The starting design is an antibody Fv with no reliably modelled way of sitting on its target, an integrase DNA-binding domain-containing protein from Sphingobium. All structures and binding effects described here are computed, not measured.

Target sequence: MPLKELEVRYATKRSKDYKLADGQGLYLLVRPTGSRLWRMKYRFDGEEKLLSFGRYPEVTLAQARLRRAEAKLALARGEDPGPKAAAPIVSFEVAAQA

Starting design: VH: QVQLVQSGAEVKKPGASVKVSCKASGYTFKDYNMHWVRQAPGQGLEWMGWISMSNGKTNYAQKVQGRVTMTADTSTSTAYMDLRSLRSDDTAVYYCARLPTTDEVYVWGQGTTVTVSS VL: DIVMTQTPLSLSVTPGQPASISCKSSQSLSYLFGFAFLYWYLQKPGQPPQLLIYETSFRESGVPDRFSGSGSGTDFTLKISRVEAEDVGIYYCMQSLKSSYTFGQGTKVEIK

Residues are numbered sequentially along each chain. Each trial mutates the reference, the best design so far, and is compared with it.

Q: Which better describes the light-chain F35N/F37Y variant: a stronger binder than the starting design, or a weaker one?

A: A stronger binder, by prediction, and it becomes the reference. The antibody now adopts a definite pose, with light-chain Tyr37 resting against target Ser52 and hydrogen bonding to its backbone. Light-chain Asn35, also in CDR-L1, makes no consistent contact. The added hydroxyl plausibly helps, but neither mutation is tested alone.

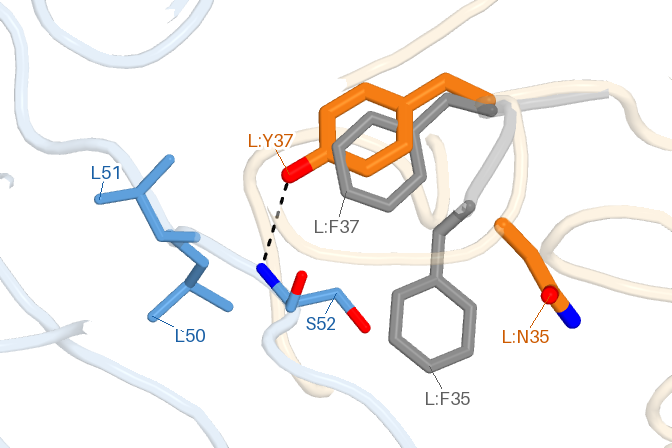
Light-chain F35N/F37Y near target Leu50, Leu51 and Ser52, with the old binder laid onto the new pose, old side chains gray, new ones orange and target residues blue. These views use one predicted model apiece and draw its polar contacts as dashes; the description keeps to bonds found in a majority of the models.

Q: Does light-chain F58N reduce the binder's affinity for the target?

A: No, it raises the predicted affinity and is kept. In CDR-L2, Phe58 lies against target Arg55, whereas Asn58 hydrogen bonds to it. A polar partner seems to suit this arginine better. Heavy-chain Thr101 also gains a backbone hydrogen bond with target Leu50, and heavy-chain Thr102 and light-chain Tyr101 meet target Glu48 and Glu47, respectively. Light-chain Tyr37 lets go of target Ser52.

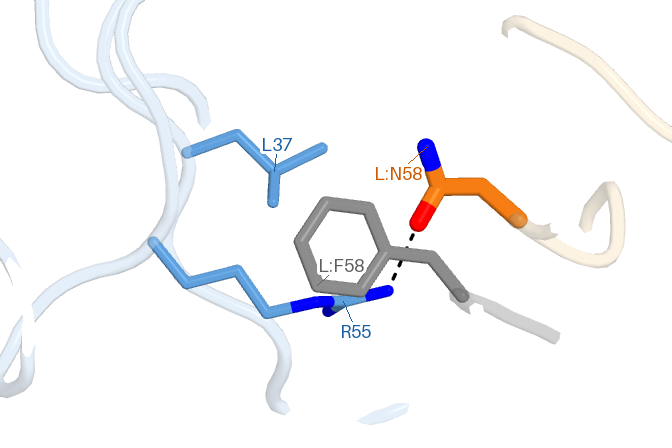
Light-chain F58N with target Leu37 and Arg55.

Q: Is heavy-chain S54Y/E104W with light-chain Y31L favourable or unfavourable for binding?

A: Unfavourable in the model, so the reference stands. Heavy-chain Glu104, in CDR-H3, forms salt bridges with target Lys19 and Arg39 and a hydrogen bond to target Tyr27. Tryptophan retains only packing, against target Leu29 and Arg39. Heavy-chain Tyr54 touches target Arg43 without serine's hydrogen bond, and light-chain Leu31 loses tyrosine's contacts with target Leu51 and Ser52. Each mutation removes polar bonding, so the blame may be shared.

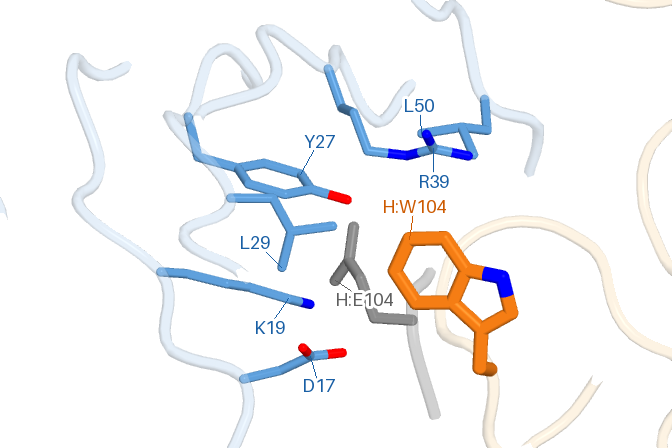
Heavy-chain E104W with target Lys19, Tyr27, Leu29 and Arg39.

Q: Is binding impaired by light-chain S61K?

A: Yes, predicted binding is impaired, and the mutation is dropped. Ser61 in CDR-L2 only grazes the target, while lysine reaches target Pro32 and hydrogen bonds to the backbone of target Ser15. However, the pose shifts, and the heavy chain loses contacts at target Asp45, Glu48 and Leu50. Those losses appear to outweigh the local gain.

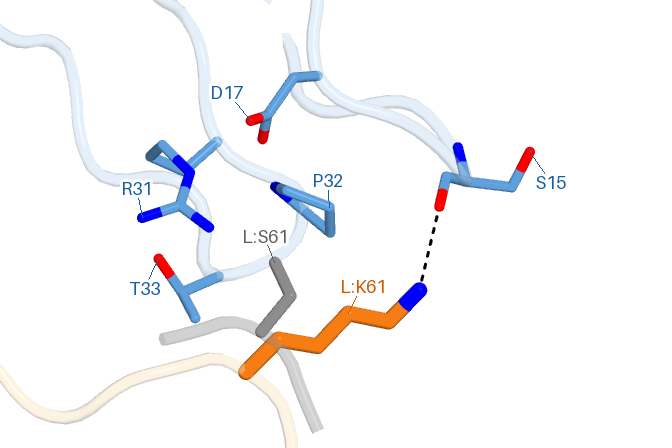
Light-chain S61K with target Ser15, Asp17, Arg31 and Pro32.

Q: True or false: with heavy-chain Y32H/T101G, the antibody no longer binds as well as the reference.

A: True, it is predicted to bind less well, and neither mutation is kept. Heavy-chain position 32 skims target Lys41 and Glu48 either way, and heavy-chain Gly101 preserves the backbone bond with target Leu50. The losses lie elsewhere, including the salt bridge from heavy-chain Asp103 to target Lys19. Glycine might loosen CDR-H3, but the direct contacts do not explain the result.

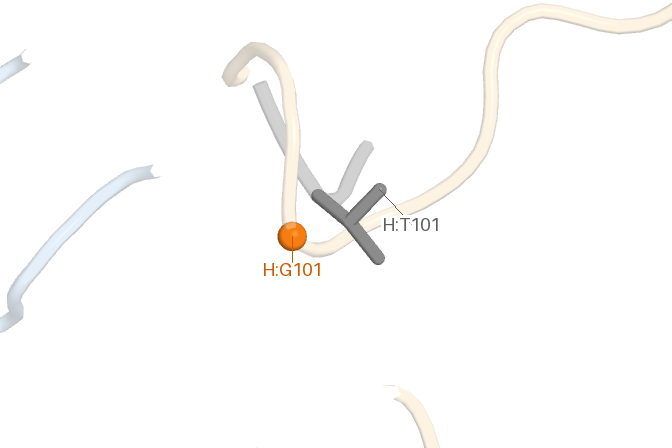
Heavy-chain T101G, with no target residue near enough to draw.

Q: Is the light-chain Y31G variant a stronger binder than the reference, or a weaker one?

A: A far stronger one, as computed, and it is the new reference. Tyr31 in CDR-L1 contacts target Leu51, Ser52 and Gly82, whereas glycine hardly meets the target. Its neighbours gain instead: light-chain Leu32 reaches target Pro81, light-chain Phe33 reaches target Ala71, and light-chain Tyr37 hydrogen bonds to the backbone of target Gly82. Removing the bulky ring probably lets the whole loop settle closer.

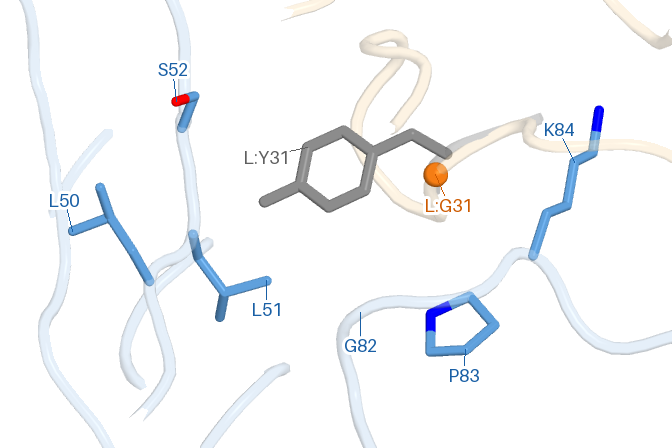
Light-chain Y31G with target Leu51, Ser52, Gly82, Pro83 and Lys84.

Q: Does light-chain L97I reduce affinity for the target?

A: No, predicted affinity stays about the same, and the reference is unchanged. Both isomers rest against target Pro83 from CDR-L3, suggesting that this hydrophobic contact tolerates either branching pattern.

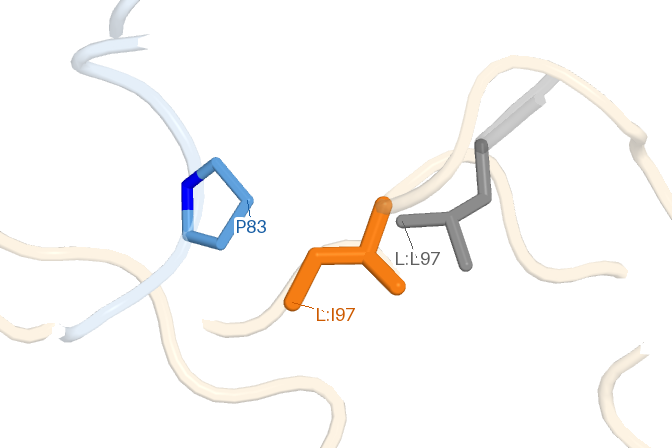
Light-chain L97I with target Pro83.

Q: State whether heavy-chain T101S with light-chain F33Y is favourable or unfavourable for binding.

A: Unfavourable by prediction, so both are set aside. Light-chain Phe33 nestles against target Leu51, Phe53, Arg67, Glu70 and Ala71. Tyrosine hydrogen bonds to that glutamate but no longer packs against it or the alanine, so a hydroxyl may fit this patch poorly. Heavy-chain position 101 makes only glancing contact in both designs. Other packing is also lost, including light-chain Leu32 against target Pro81, and either mutation could be responsible.

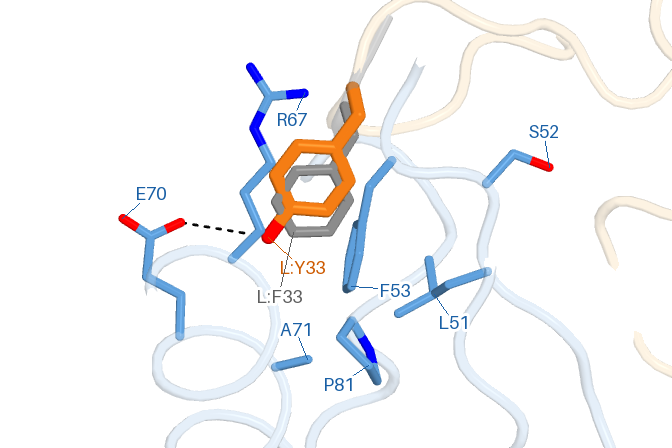
Light-chain F33Y with target Leu51, Phe53, Arg67, Glu70 and Ala71.

Q: Is binding impaired by light-chain S30Y/F33L?

A: Yes, modelled binding is greatly impaired, and the reference holds. Light-chain Tyr30 keeps serine's backbone bond and packing with target Lys84. Light-chain Leu33 still touches target Phe53 and Arg67 but loses target Leu51, Glu70 and Ala71. Poorer coverage by the smaller side chain is a plausible cause, though the tyrosine may contribute.

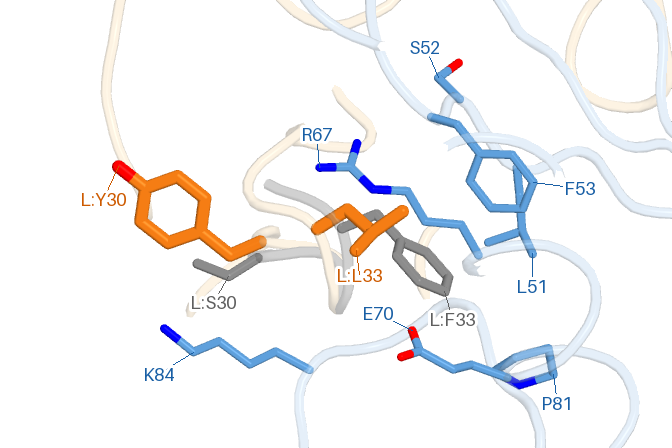
Light-chain S30Y/F33L with target Leu51, Phe53, Arg67, Glu70 and Lys84.

Q: True or false: with heavy-chain D103R and light-chain F33L/S99L, the antibody no longer binds as well as the reference.

A: True, it is expected to bind far less well and is discarded. No dependable pose emerges, so only the old contacts offer clues. Arginine replaces the heavy-chain aspartate paired with target Lys19, inviting charge repulsion. Leucine cannot supply a side-chain hydrogen bond where light-chain Ser99 meets target Glu47, and the ring of light-chain Phe33 is gone again.

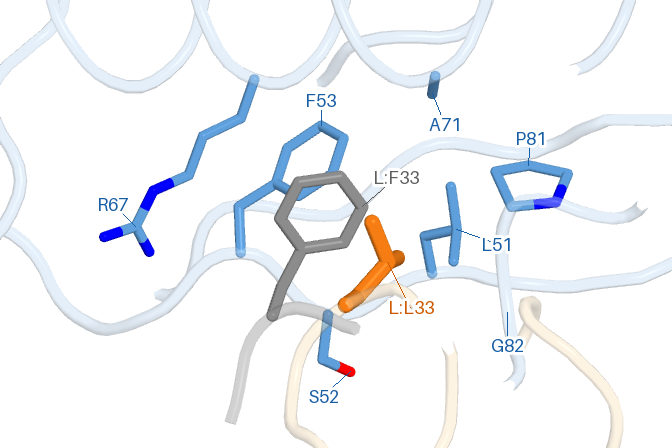
Light-chain F33L, laid onto the earlier design's pose, with target Leu51, Phe53, Arg67 and Ala71.

Q: Which better describes heavy-chain N55L with light-chain Y37V/S99A: a stronger binder than the reference, or a weaker one?

A: A far weaker one in the prediction, and it is not kept. This variant also lacks a trustworthy pose. In the reference, heavy-chain Asn55 merely brushes target Gly46, while light-chain Tyr37 and Ser99 hydrogen bond to the target's Gly82 backbone and Glu47, respectively. Losing their hydroxyls may matter, but this trial cannot separate the effects.

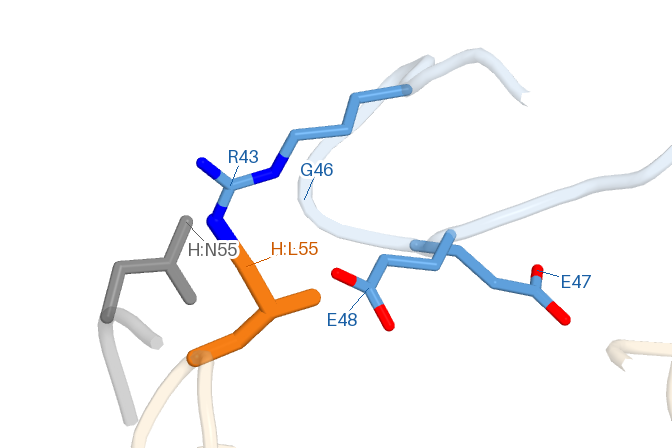
Heavy-chain N55L with target Arg43, Gly46, Glu47 and Glu48.

Q: Does light-chain Y37V alone reduce affinity?

A: Yes, it sharply reduces computed affinity, so tyrosine stays. Light-chain Tyr37 lies against target Gly82 and bonds to its backbone, whereas valine makes no lasting contact, presumably being too short and lacking a hydroxyl. New interactions from light-chain Asn35 to target Ser52 and light-chain Glu55 to target Arg39 do not compensate.

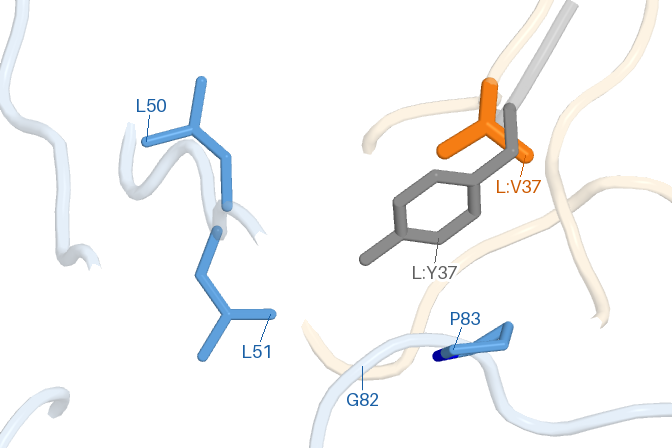
Light-chain Y37V with target Leu50, Leu51, Gly82 and Pro83.

Q: State whether heavy-chain W50N with light-chain L32W/E55A is favourable or unfavourable for binding.

A: Strongly unfavourable, as modelled, and none is retained. Heavy-chain Trp50 covers target Gly46 and Glu47, while asparagine scarcely reaches the latter. Light-chain Trp32 keeps the backbone bond with target Gly82 but leans on target Lys84 instead of Pro81. Light-chain Ala55 loses glutamate's hydrogen bond to target Ser52, and heavy-chain Glu104 disengages from target Tyr27 and Leu29. No single cause can be assigned.

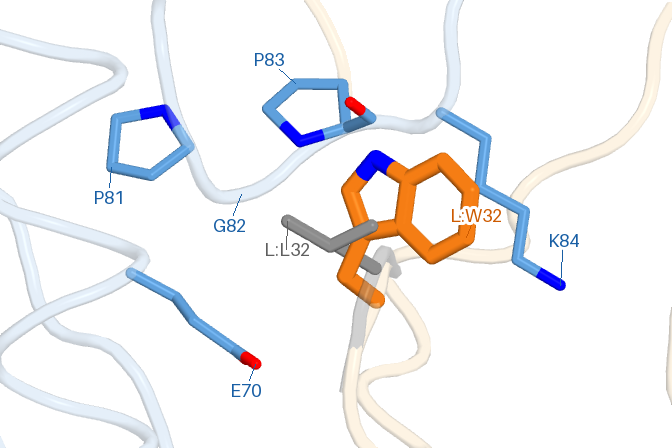
Light-chain L32W with target Pro81, Gly82 and Lys84.

Q: Is binding impaired by heavy-chain E104A?

A: Yes, it is predicted to be impaired, so glutamate remains. Alanine gives up the salt bridges to target Lys19 and Arg39 and the hydrogen bond to target Tyr27, leaving only faint contact. As with the earlier tryptophan variant, the result suggests that this basic patch prefers an acidic partner.

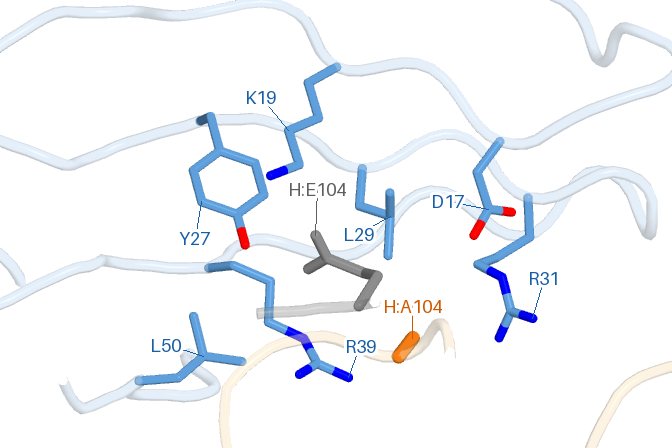
Heavy-chain E104A with target Lys19, Tyr27, Leu29 and Arg39.

Q: True or false: with light-chain L32R/S61G/L97I, the antibody no longer binds as well as the reference.

A: False; it is predicted to bind better, and all three are kept. Light-chain Arg32 preserves leucine's contacts with target Pro81 and Gly82, adding a hydrogen bond to that proline's backbone and packing against target Glu70. Light-chain Gly61 loses a faint touch on target Pro32, light-chain Ile97 stays on target Pro83, and light-chain Ser99 loses its bond to target Glu47. Since L97I alone looks neutral, the arginine is a likely contributor, although the glycine may also help.

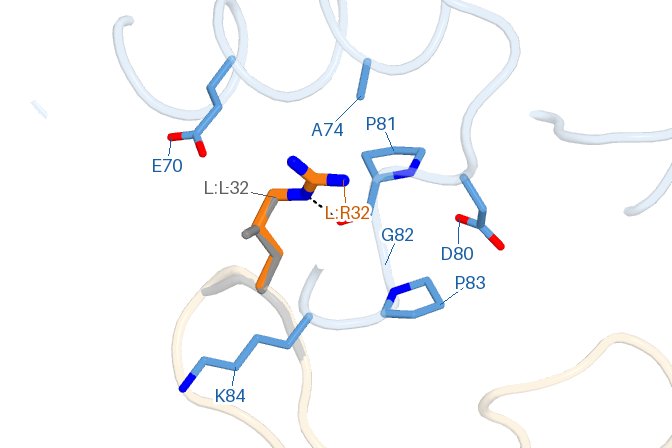
Light-chain L32R with target Glu70, Pro81 and Gly82.

This variant is the best overall, with far better predicted binding than the start and a confidently modelled interface. It carries light-chain Y31G/L32R/F35N/F37Y/F58N/S61G/L97I and an unchanged heavy chain.

Final design: VH: QVQLVQSGAEVKKPGASVKVSCKASGYTFKDYNMHWVRQAPGQGLEWMGWISMSNGKTNYAQKVQGRVTMTADTSTSTAYMDLRSLRSDDTAVYYCARLPTTDEVYVWGQGTTVTVSS VL: DIVMTQTPLSLSVTPGQPASISCKSSQSLSGRFGNAYLYWYLQKPGQPPQLLIYETSNREGGVPDRFSGSGSGTDFTLKISRVEAEDVGIYYCMQSIKSSYTFGQGTKVEIK

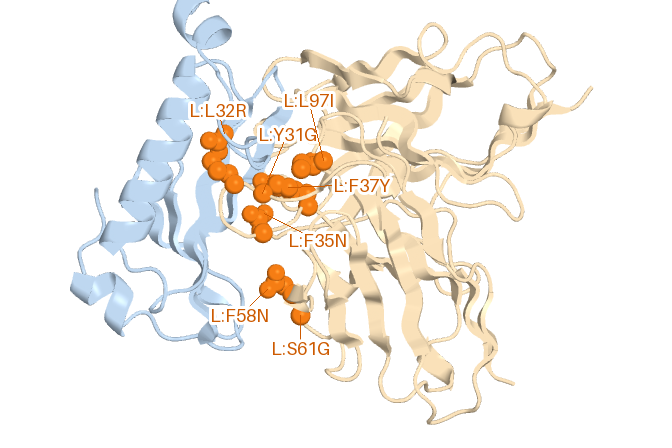
The final complex, with the target pale blue, the binder pale orange and side chains that differ from the start as orange spheres.

Against this target, the predictions favour a CDR-L1 that fits closely along the target loop from Pro81 to Lys84. That means tiny light-chain Gly31, backbone hydrogen bonds from light-chain Ser30 and Arg32, and light-chain Tyr37 reaching target Gly82. Light-chain Phe33 offers a plain aromatic ring to the patch formed by the target's strand residues Leu51 and Phe53 and helix residues Arg67 and Glu70.

They also favour acidic or polar partners for the target's basic residues: heavy-chain Asp103 and Glu104 at the target's Lys19 and Arg39 patch, light-chain Glu60 at target Arg31, and light-chain Asn58 at target Arg55. Heavy-chain Trp50 and its polar CDR-H2 neighbours hold the target around Gly46, while either leucine or isoleucine serves at light-chain position 97.

The predictions argue against shortening light-chain Tyr37, removing the charge of heavy-chain Glu104, or placing lysine at light-chain position 61. Replacing light-chain Phe33 or heavy-chain Trp50, or reversing the charge of heavy-chain Asp103, also looks risky, though that evidence comes only from combined mutations.